Our starting design is a 63-residue minibinder that lies with its first two helices against its target, a HEAT repeat domain-containing protein.

Here is the target: MTDEEHTNPPVARTFLSCATEVARLMDLGDAADVPEARRARHLAHAARKSLLERAHLPEEFFAPLLTAAVYDPDPSFCRWFVEPAVYAFGRRRVMTALLDYLRTGTDAEQAGAKRAWYCAHVPLHADRSPAYAAGRSRDPALDESRDVMDEWQQALRGSAT

And here is the binder: DDFEDEEEKEEFEKNFELLFEYVKENFDKEEKKEAFKVFKEFLSRRPKNEKAKELFEEFKKLL

This is the structural model for those sequences.
């Protein structure tokens, strides 16, 4: 009799797998006809405008958006997923999730959190997303997130050499 | 630059400008130094983008 159990390793996270999950949540196709090297960016591009146009995002969107932002290797575009998350779920919650990645993530996740962090600081504007007008994304001053920002700086010093 | 279209390039440039202005106005000196490390990586991904290079040089003046 074998004692061996099947192990189901976690699905390896790549920017492609993360962007594919966001596209699925947005009810977009998986762009299988786009060459694989460009597919993740293509899916992110297709999702970006629709994410900001919504006054409300369901709770199930939060983790996939933050994970996609963290796994995006190009800091040029990390705002595409961070900004909608700030509008829909609040700046403090987004910053807290990025801090968790910085503290406990893999090397790749820590690097992604560092890239995405600055996008969580962008100012919110009424003409950028209807979520601003809905009141759910009303941006408190950065002082209301000061404790998270202090913890972020402490965590950076602990990881720096 | 390998943007898919002009709109993507414009979003990139606007995003970098917004991040720079926010860091300039709201971060203390140590926070600016840490942001600069990340902005160096940002530029290394787009070495030919003139707006990013311009803002990077402006960032160096804040340190």
């Amino acid at each position: 009799m074998t004692d061996e159990e099947h192990t189901n390793p976690p699905v390896a996270r790549t920017f492609l797998s993360c962007a594919t999950e966001v596209a699925r949540l947005m009810d977009l196709g998986d762009a299988a006809d786009v060459p694989e090297a460009r597919r993740a960016r293509h899916l992110a591009h297709a999702a970006r405008k629709s994410l900001l146009e919504r006054a409300h995002l369901p709770e199930e969107f939060f983790a996939p958006l933050l994970t996609a932002a963290v796994y995006d290797p190009d800091p040029s575009f990390c705002r595409w997923f961070v900004e909608p998350a700030v509008y829909a779920f609040g700046r403090r919650r987004v910053m807290t999730a990025l801090l968790d990645y910085l503290r406990t993530g893999t090397d790749a996740e820590q690097a992604g959190a560092k890239r995405a962090w600055y996008c969580a600081h962008v100012p919110l504007h009424a003409d950028r997303s209807p979520a601003y007008a809905a009141g759910r994304s009303r941006d408190p001053a950065l002082d209301e997130s000061r404790d998270v920002m202090d913890e972020w700086q402490q965590a950076l010093r602990g990881s720096a050499t | 630059d390998d943007f898919e279209d002009e709109e993507e390039k414009e979003e990139f440039e606007k995003n970098f400008e917004l991040l720079f202005e926010y860091v300039k106005e709201n971060f203390d000196k140590e926070e600016k130094k840490e942001a600069f490390k990340v902005f160096k990586e940002f530029l290394s991904r787009r070495p030919k983008n003139e707006k990013a290079k311009e803002l990077f040089e402006e960032f160096k003046k804040l340190l």

The binder's first helix runs from the target's His45 and Trp80 across to its His121, while the second passes over the target's Tyr118 toward a loop containing Asp74 and Pro75. All the structures and binding effects here are computed rather than measured, so they may be mistaken.

When valine is introduced in place of the binder's Tyr22, the predicted complex is far tighter. The tyrosine, on the first helix, rests against the target's His121, Pro123 and Leu142; valine keeps only His121. Elsewhere, binder Glu7 and Glu31 gain salt bridges to target Lys49 and Arg146, and binder Glu11 gains a hydrogen bond to target Trp80. Perhaps the smaller side chain lets the whole binder settle better. This becomes our template, the best design so far, on which we build.

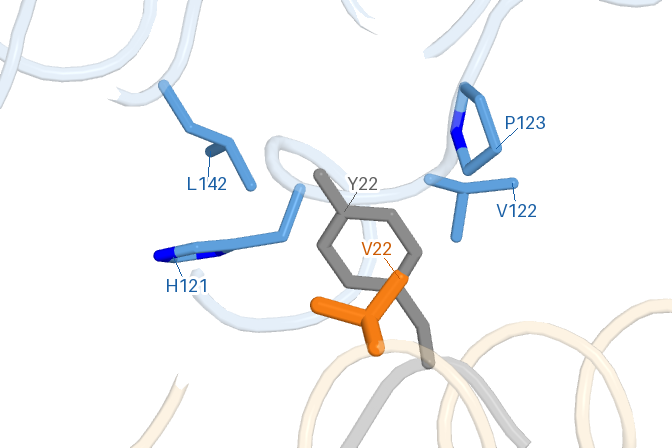
Valine (orange) in place of binder Tyr22 (gray), with target His121, Val122, Pro123 and Leu142 (blue). Throughout, dashed lines are the polar contacts of just the one model drawn; the text follows the consensus of the predictions, so the two can differ.

With histidine in place of Lys14 and tryptophan in place of Leu18, the binder's predicted affinity moves downward. Position 14 has no lasting contact either way. Leu18 touches the target's Val122, and tryptophan spreads onto Arg79, Cys119, His121 and Pro123 as well, while binder Glu41 stops resting on target Arg115. The large ring may disturb the fit, though we cannot separate the two substitutions.

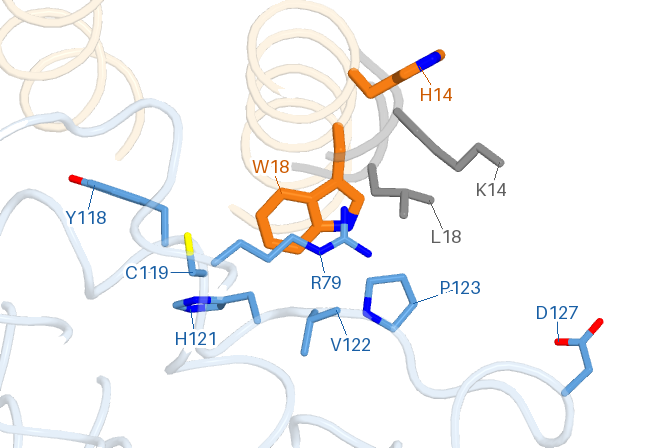
Histidine and tryptophan in place of binder Lys14 and Leu18, with target Arg79, Cys119, His121, Val122 and Pro123.

Let's talk about aspartate in place of the binder's Glu7. It is predicted to hurt binding. The glutamate forms salt bridges from the first helix to the target's Arg48 and Lys49, whereas aspartate holds on to nothing. The charge is the same, so the likely problem is reach: aspartate is one carbon shorter.

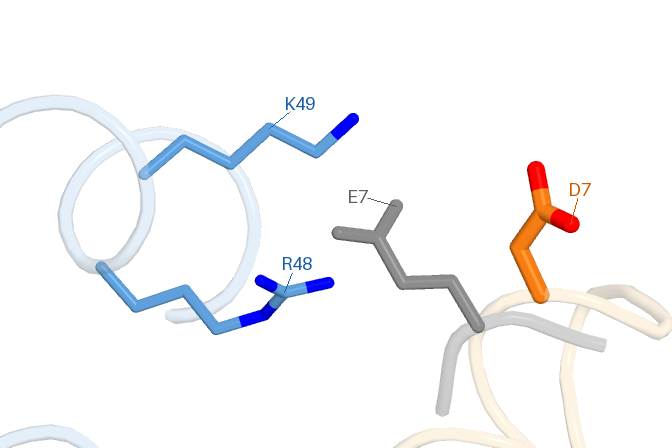
Aspartate in place of binder Glu7, with target Arg48 and Lys49.

When the binder takes glutamine in place of Phe42 and asparagine in place of Arg46, the modelled complex is weaker. Glutamine still lies against the target's Pro75 and adds Ser76. But Arg46, just past the second helix, has a salt bridge to target Asp74 and a hydrogen bond to Ser76, and asparagine merely grazes that serine. Losing the charge pair is a plausible cost, although either substitution could contribute.

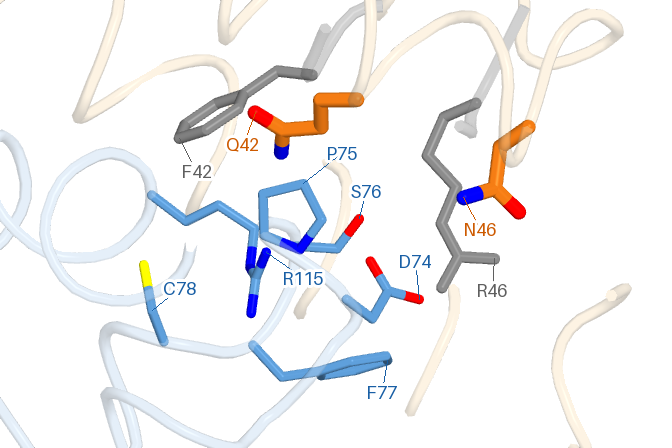
Glutamine and asparagine in place of binder Phe42 and Arg46, with target Asp74, Pro75 and Ser76.

With tryptophan in place of Phe27, the binder's computed affinity falls. From the loop between the helices, phenylalanine leans on the target's Tyr118 and His121. Tryptophan finds no stable partner, and the salt bridge from binder Glu31 to target Arg146 also goes. It seems the larger ring cannot use the same niche.

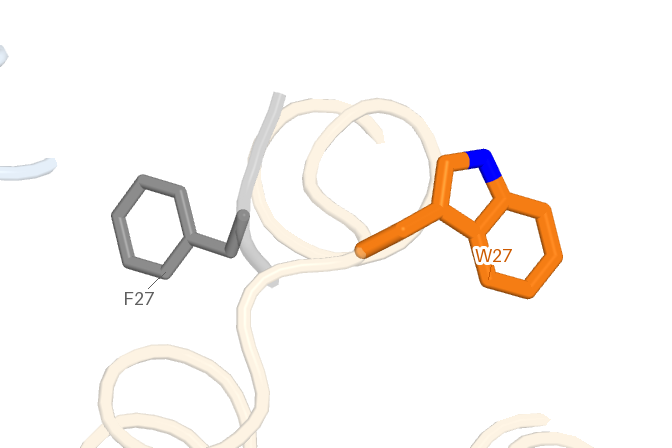
Tryptophan in place of binder Phe27, with the earlier binder superimposed on the new pose.

Let's turn to glutamine in place of both Asn15 and Glu34 on the binder. This candidate leaves predicted binding about the same. Asn15 hydrogen-bonds to the target's Arg79; the longer glutamine reaches the backbone of Pro75, Cys78 and Arg79 and touches Cys119. Position 34 stays against target Leu156. Binder Glu11 gains a salt bridge to target Arg79 but loses its hydrogen bond to Trp80, so gains and losses may cancel. We keep the template.

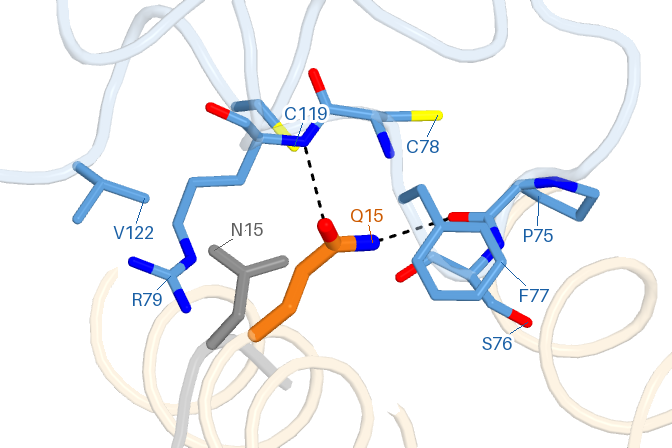
Glutamine in place of binder Asn15, with target Pro75, Cys78, Arg79 and Cys119.

When glycine goes in place of the binder's Leu18, the predicted complex is far weaker. The contact with target Val122 disappears, as do the hydrogen bonds from binder Glu11 and Arg46 to target Trp80 and Ser76. Glycine offers no hydrophobic side chain and tends to loosen a helix, which may be why the effects spread so far.

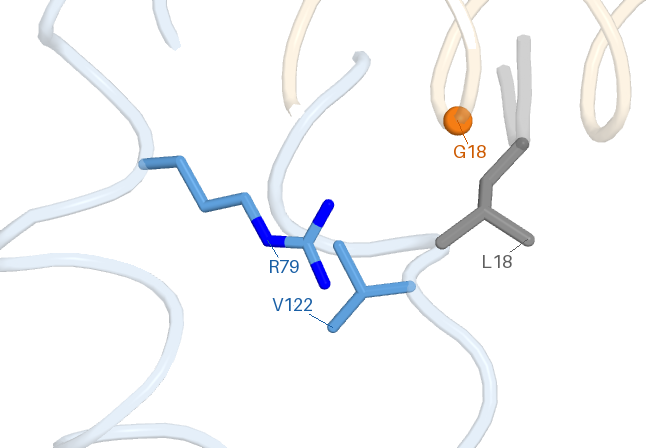
Glycine in place of binder Leu18, with target Arg79 and Val122.

With asparagine in place of Glu11, the binder's expected affinity moves downward. The glutamate pairs with the target's Arg48 and hydrogen-bonds to Trp80, while asparagine simply rests against that tryptophan. A shorter, neutral side chain is probably a poor match for this positively charged patch.

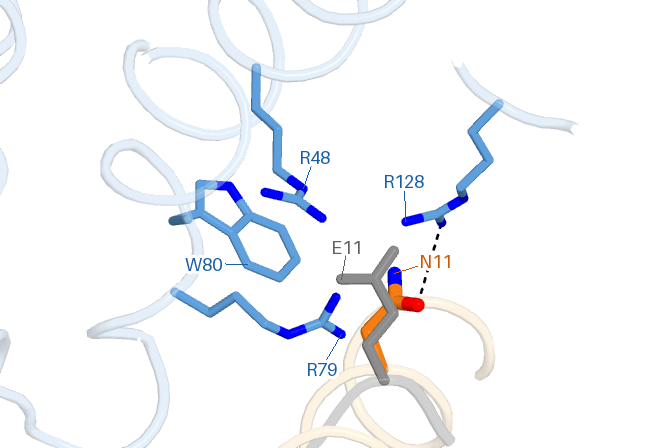
Asparagine in place of binder Glu11, with target Arg48, Arg79, Trp80 and Arg128.

Consider alanine in place of Leu18 together with histidine in place of Arg46. These binder substitutions hurt predicted binding. Alanine loses touch with the target's Val122. Histidine hydrogen-bonds to target Asp74 and Ser76 and meets Phe77, but lacks arginine's salt bridge. Either loss could matter, and both echo earlier candidates.

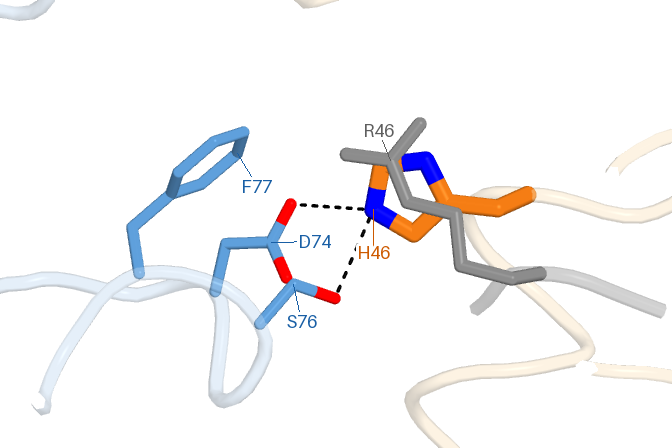
Histidine in place of binder Arg46, with target Asp74, Ser76 and Phe77.

When tryptophan is introduced in place of the binder's Glu31, the modelled complex is weaker. This second-helix glutamate forms a salt bridge with the target's Arg146 and touches Gln153, though it sits near the like-charged Asp150. Tryptophan covers target Trp117, Tyr118, Met149 and Trp152 and hydrogen-bonds to Gln153. Apparently all that surface does not repay the lost salt bridge and the lost hydrogen bond from binder Arg46 to target Ser76.

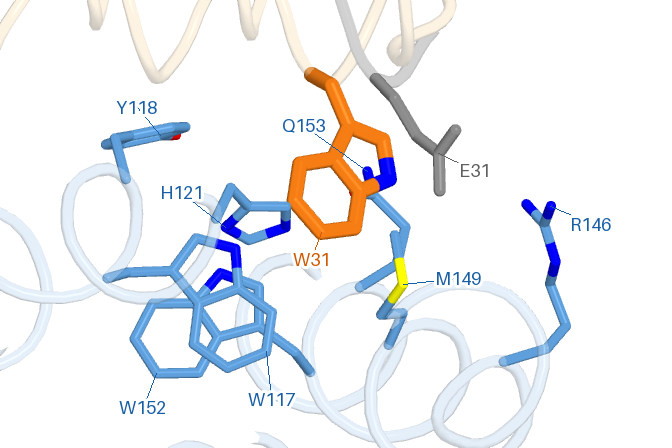
Tryptophan in place of binder Glu31, with target Trp117, Tyr118, Arg146, Met149, Trp152 and Gln153.

With tyrosine in place of Glu8, the binder's predicted affinity moves upward. The glutamate, early in the first helix, hydrogen-bonds to the target's His45 and lies against Phe77 and Trp80. Tyrosine nestles against those same residues and reaches Arg41. An aromatic ring plausibly suits these aromatic neighbours better than a charge that prefers water. Tyr8 joins Val22 in the template.

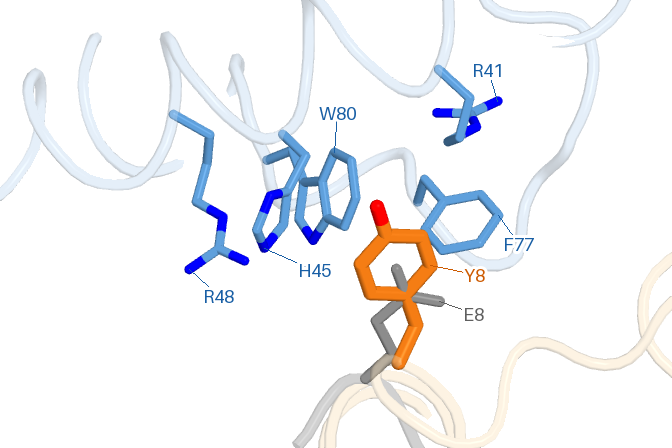
Tyrosine in place of binder Glu8, with target Arg41, His45, Phe77 and Trp80.

Let's look at tryptophan in place of the binder's Phe3. It makes little difference to predicted binding. In this template, phenylalanine only brushes the target's Arg38, whereas tryptophan settles against Arg38 and Arg41. Meanwhile, the backbone of binder Ala35 loses its hydrogen bond to target Tyr118, possibly offsetting the gain. Phe3 stays.

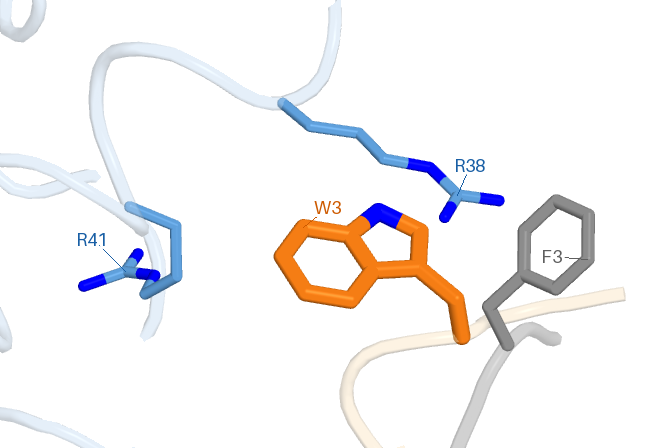
Tryptophan in place of binder Phe3, with target Arg38 and Arg41.

When glutamate goes in place of the binder's Arg45, the computed complex is weaker. From the end of the second helix, arginine hydrogen-bonds to the backbone of target Pro73 and lies along Asp74 and Pro75. Glutamate keeps none of this. It cannot donate that hydrogen bond, and its charge is probably unwelcome beside the target's aspartate.

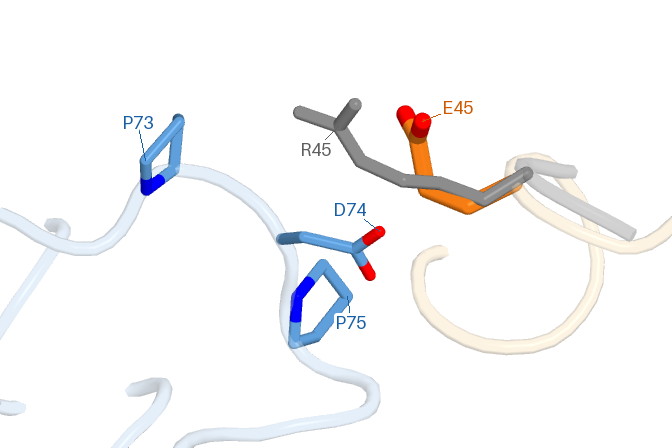
Glutamate in place of binder Arg45, with target Pro73, Asp74 and Pro75.

With aspartate in place of Asn15 and phenylalanine in place of Val38, the binder's predicted affinity rises. Aspartate turns a simple contact with the target's Arg79 into a salt bridge. On the second helix, valine touches only target Tyr118, while phenylalanine also reaches Pro75, Cys78 and Arg115. Better charge pairing and fuller packing may both help, but we cannot divide the credit. Both substitutions enter the template.

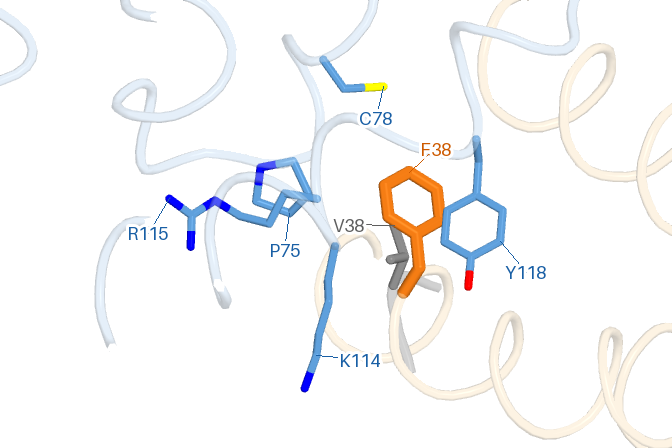
Phenylalanine in place of binder Val38, with target Pro75, Cys78, Arg115 and Tyr118.

Now take glutamine in place of Glu31 and tyrosine in place of Arg46 on the binder. Together they hurt predicted binding badly. Glutamine stays against the target's Gln153, and tyrosine hydrogen-bonds to its Asp74 and Ser76, but the salt bridges to target Arg146 and Asp74 are gone. That suggests neutral polar groups cannot stand in for the charges at opposite ends of the second helix, although this candidate isolates neither.

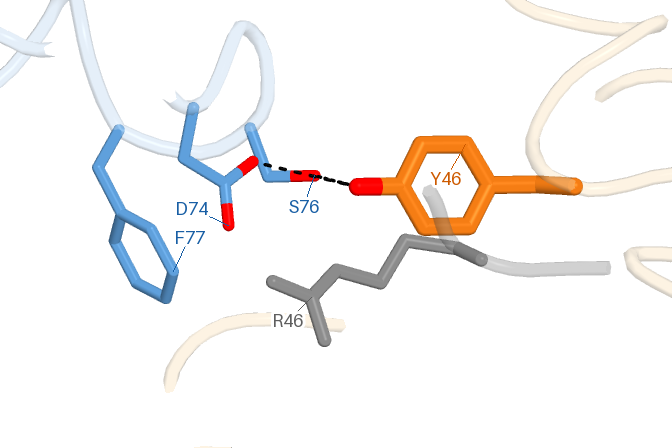
Tyrosine in place of binder Arg46, with target Asp74, Ser76 and Phe77.

When glutamate returns in place of the binder's Tyr8, the predicted complex is far weaker. Tyrosine contacts the target's His45, Phe77 and Trp80, and glutamate retains only Phe77. Binder Glu4 and Phe12 also come away from that target residue, so the tyrosine may help seat this whole stretch of helix.

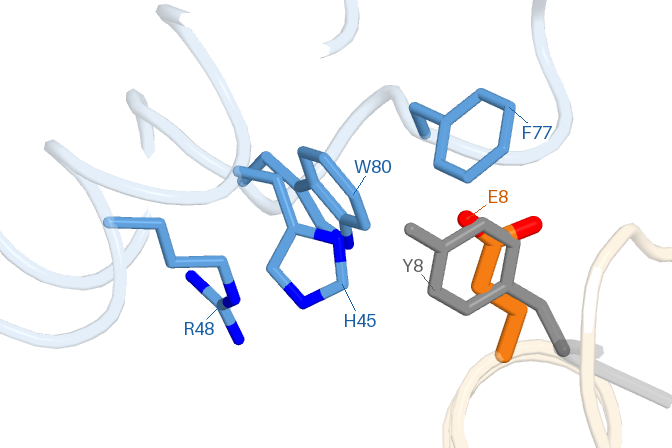
Glutamate in place of binder Tyr8, with target His45, Arg48, Phe77 and Trp80.

The best design overall therefore carries tyrosine in place of Glu8, aspartate in place of Asn15, valine in place of Tyr22 and phenylalanine in place of Val38. It is predicted to bind far better than the starting design, and its interface is modelled with confidence.

Here is its sequence: DDFEDEEYKEEFEKDFELLFEVVKENFDKEEKKEAFKFFKEFLSRRPKNEKAKELFEEFKKLL

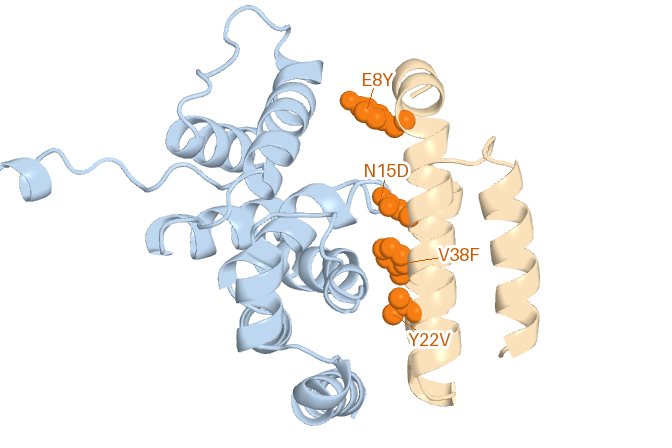
The whole final complex, with the target pale blue, the binder pale orange and the side chains that differ from the start as orange spheres.

So what does this target want? Along the binder's first helix, the predictions favor tyrosine at position 8 against the target's His45, Phe77 and Trp80, leucine at 18 against Val122, and a compact valine at 22 beside His121. Around the target's Tyr118, they favor phenylalanine at binder positions 27 and 38, the latter supported only in company with aspartate at 15, which faces target Arg79.

They also favor matched charges with enough reach: glutamates at binder positions 7 and 11 near target Arg48, glutamate at 31 for target Arg146, and arginines at 45 and 46 for the target's Asp74 loop. They argue against shortening, neutralizing or reversing those charged side chains, against glycine at binder position 18, and against tryptophan at 27 or 31. In these models, covering more of the target is no gain in itself, especially when a salt bridge is the price.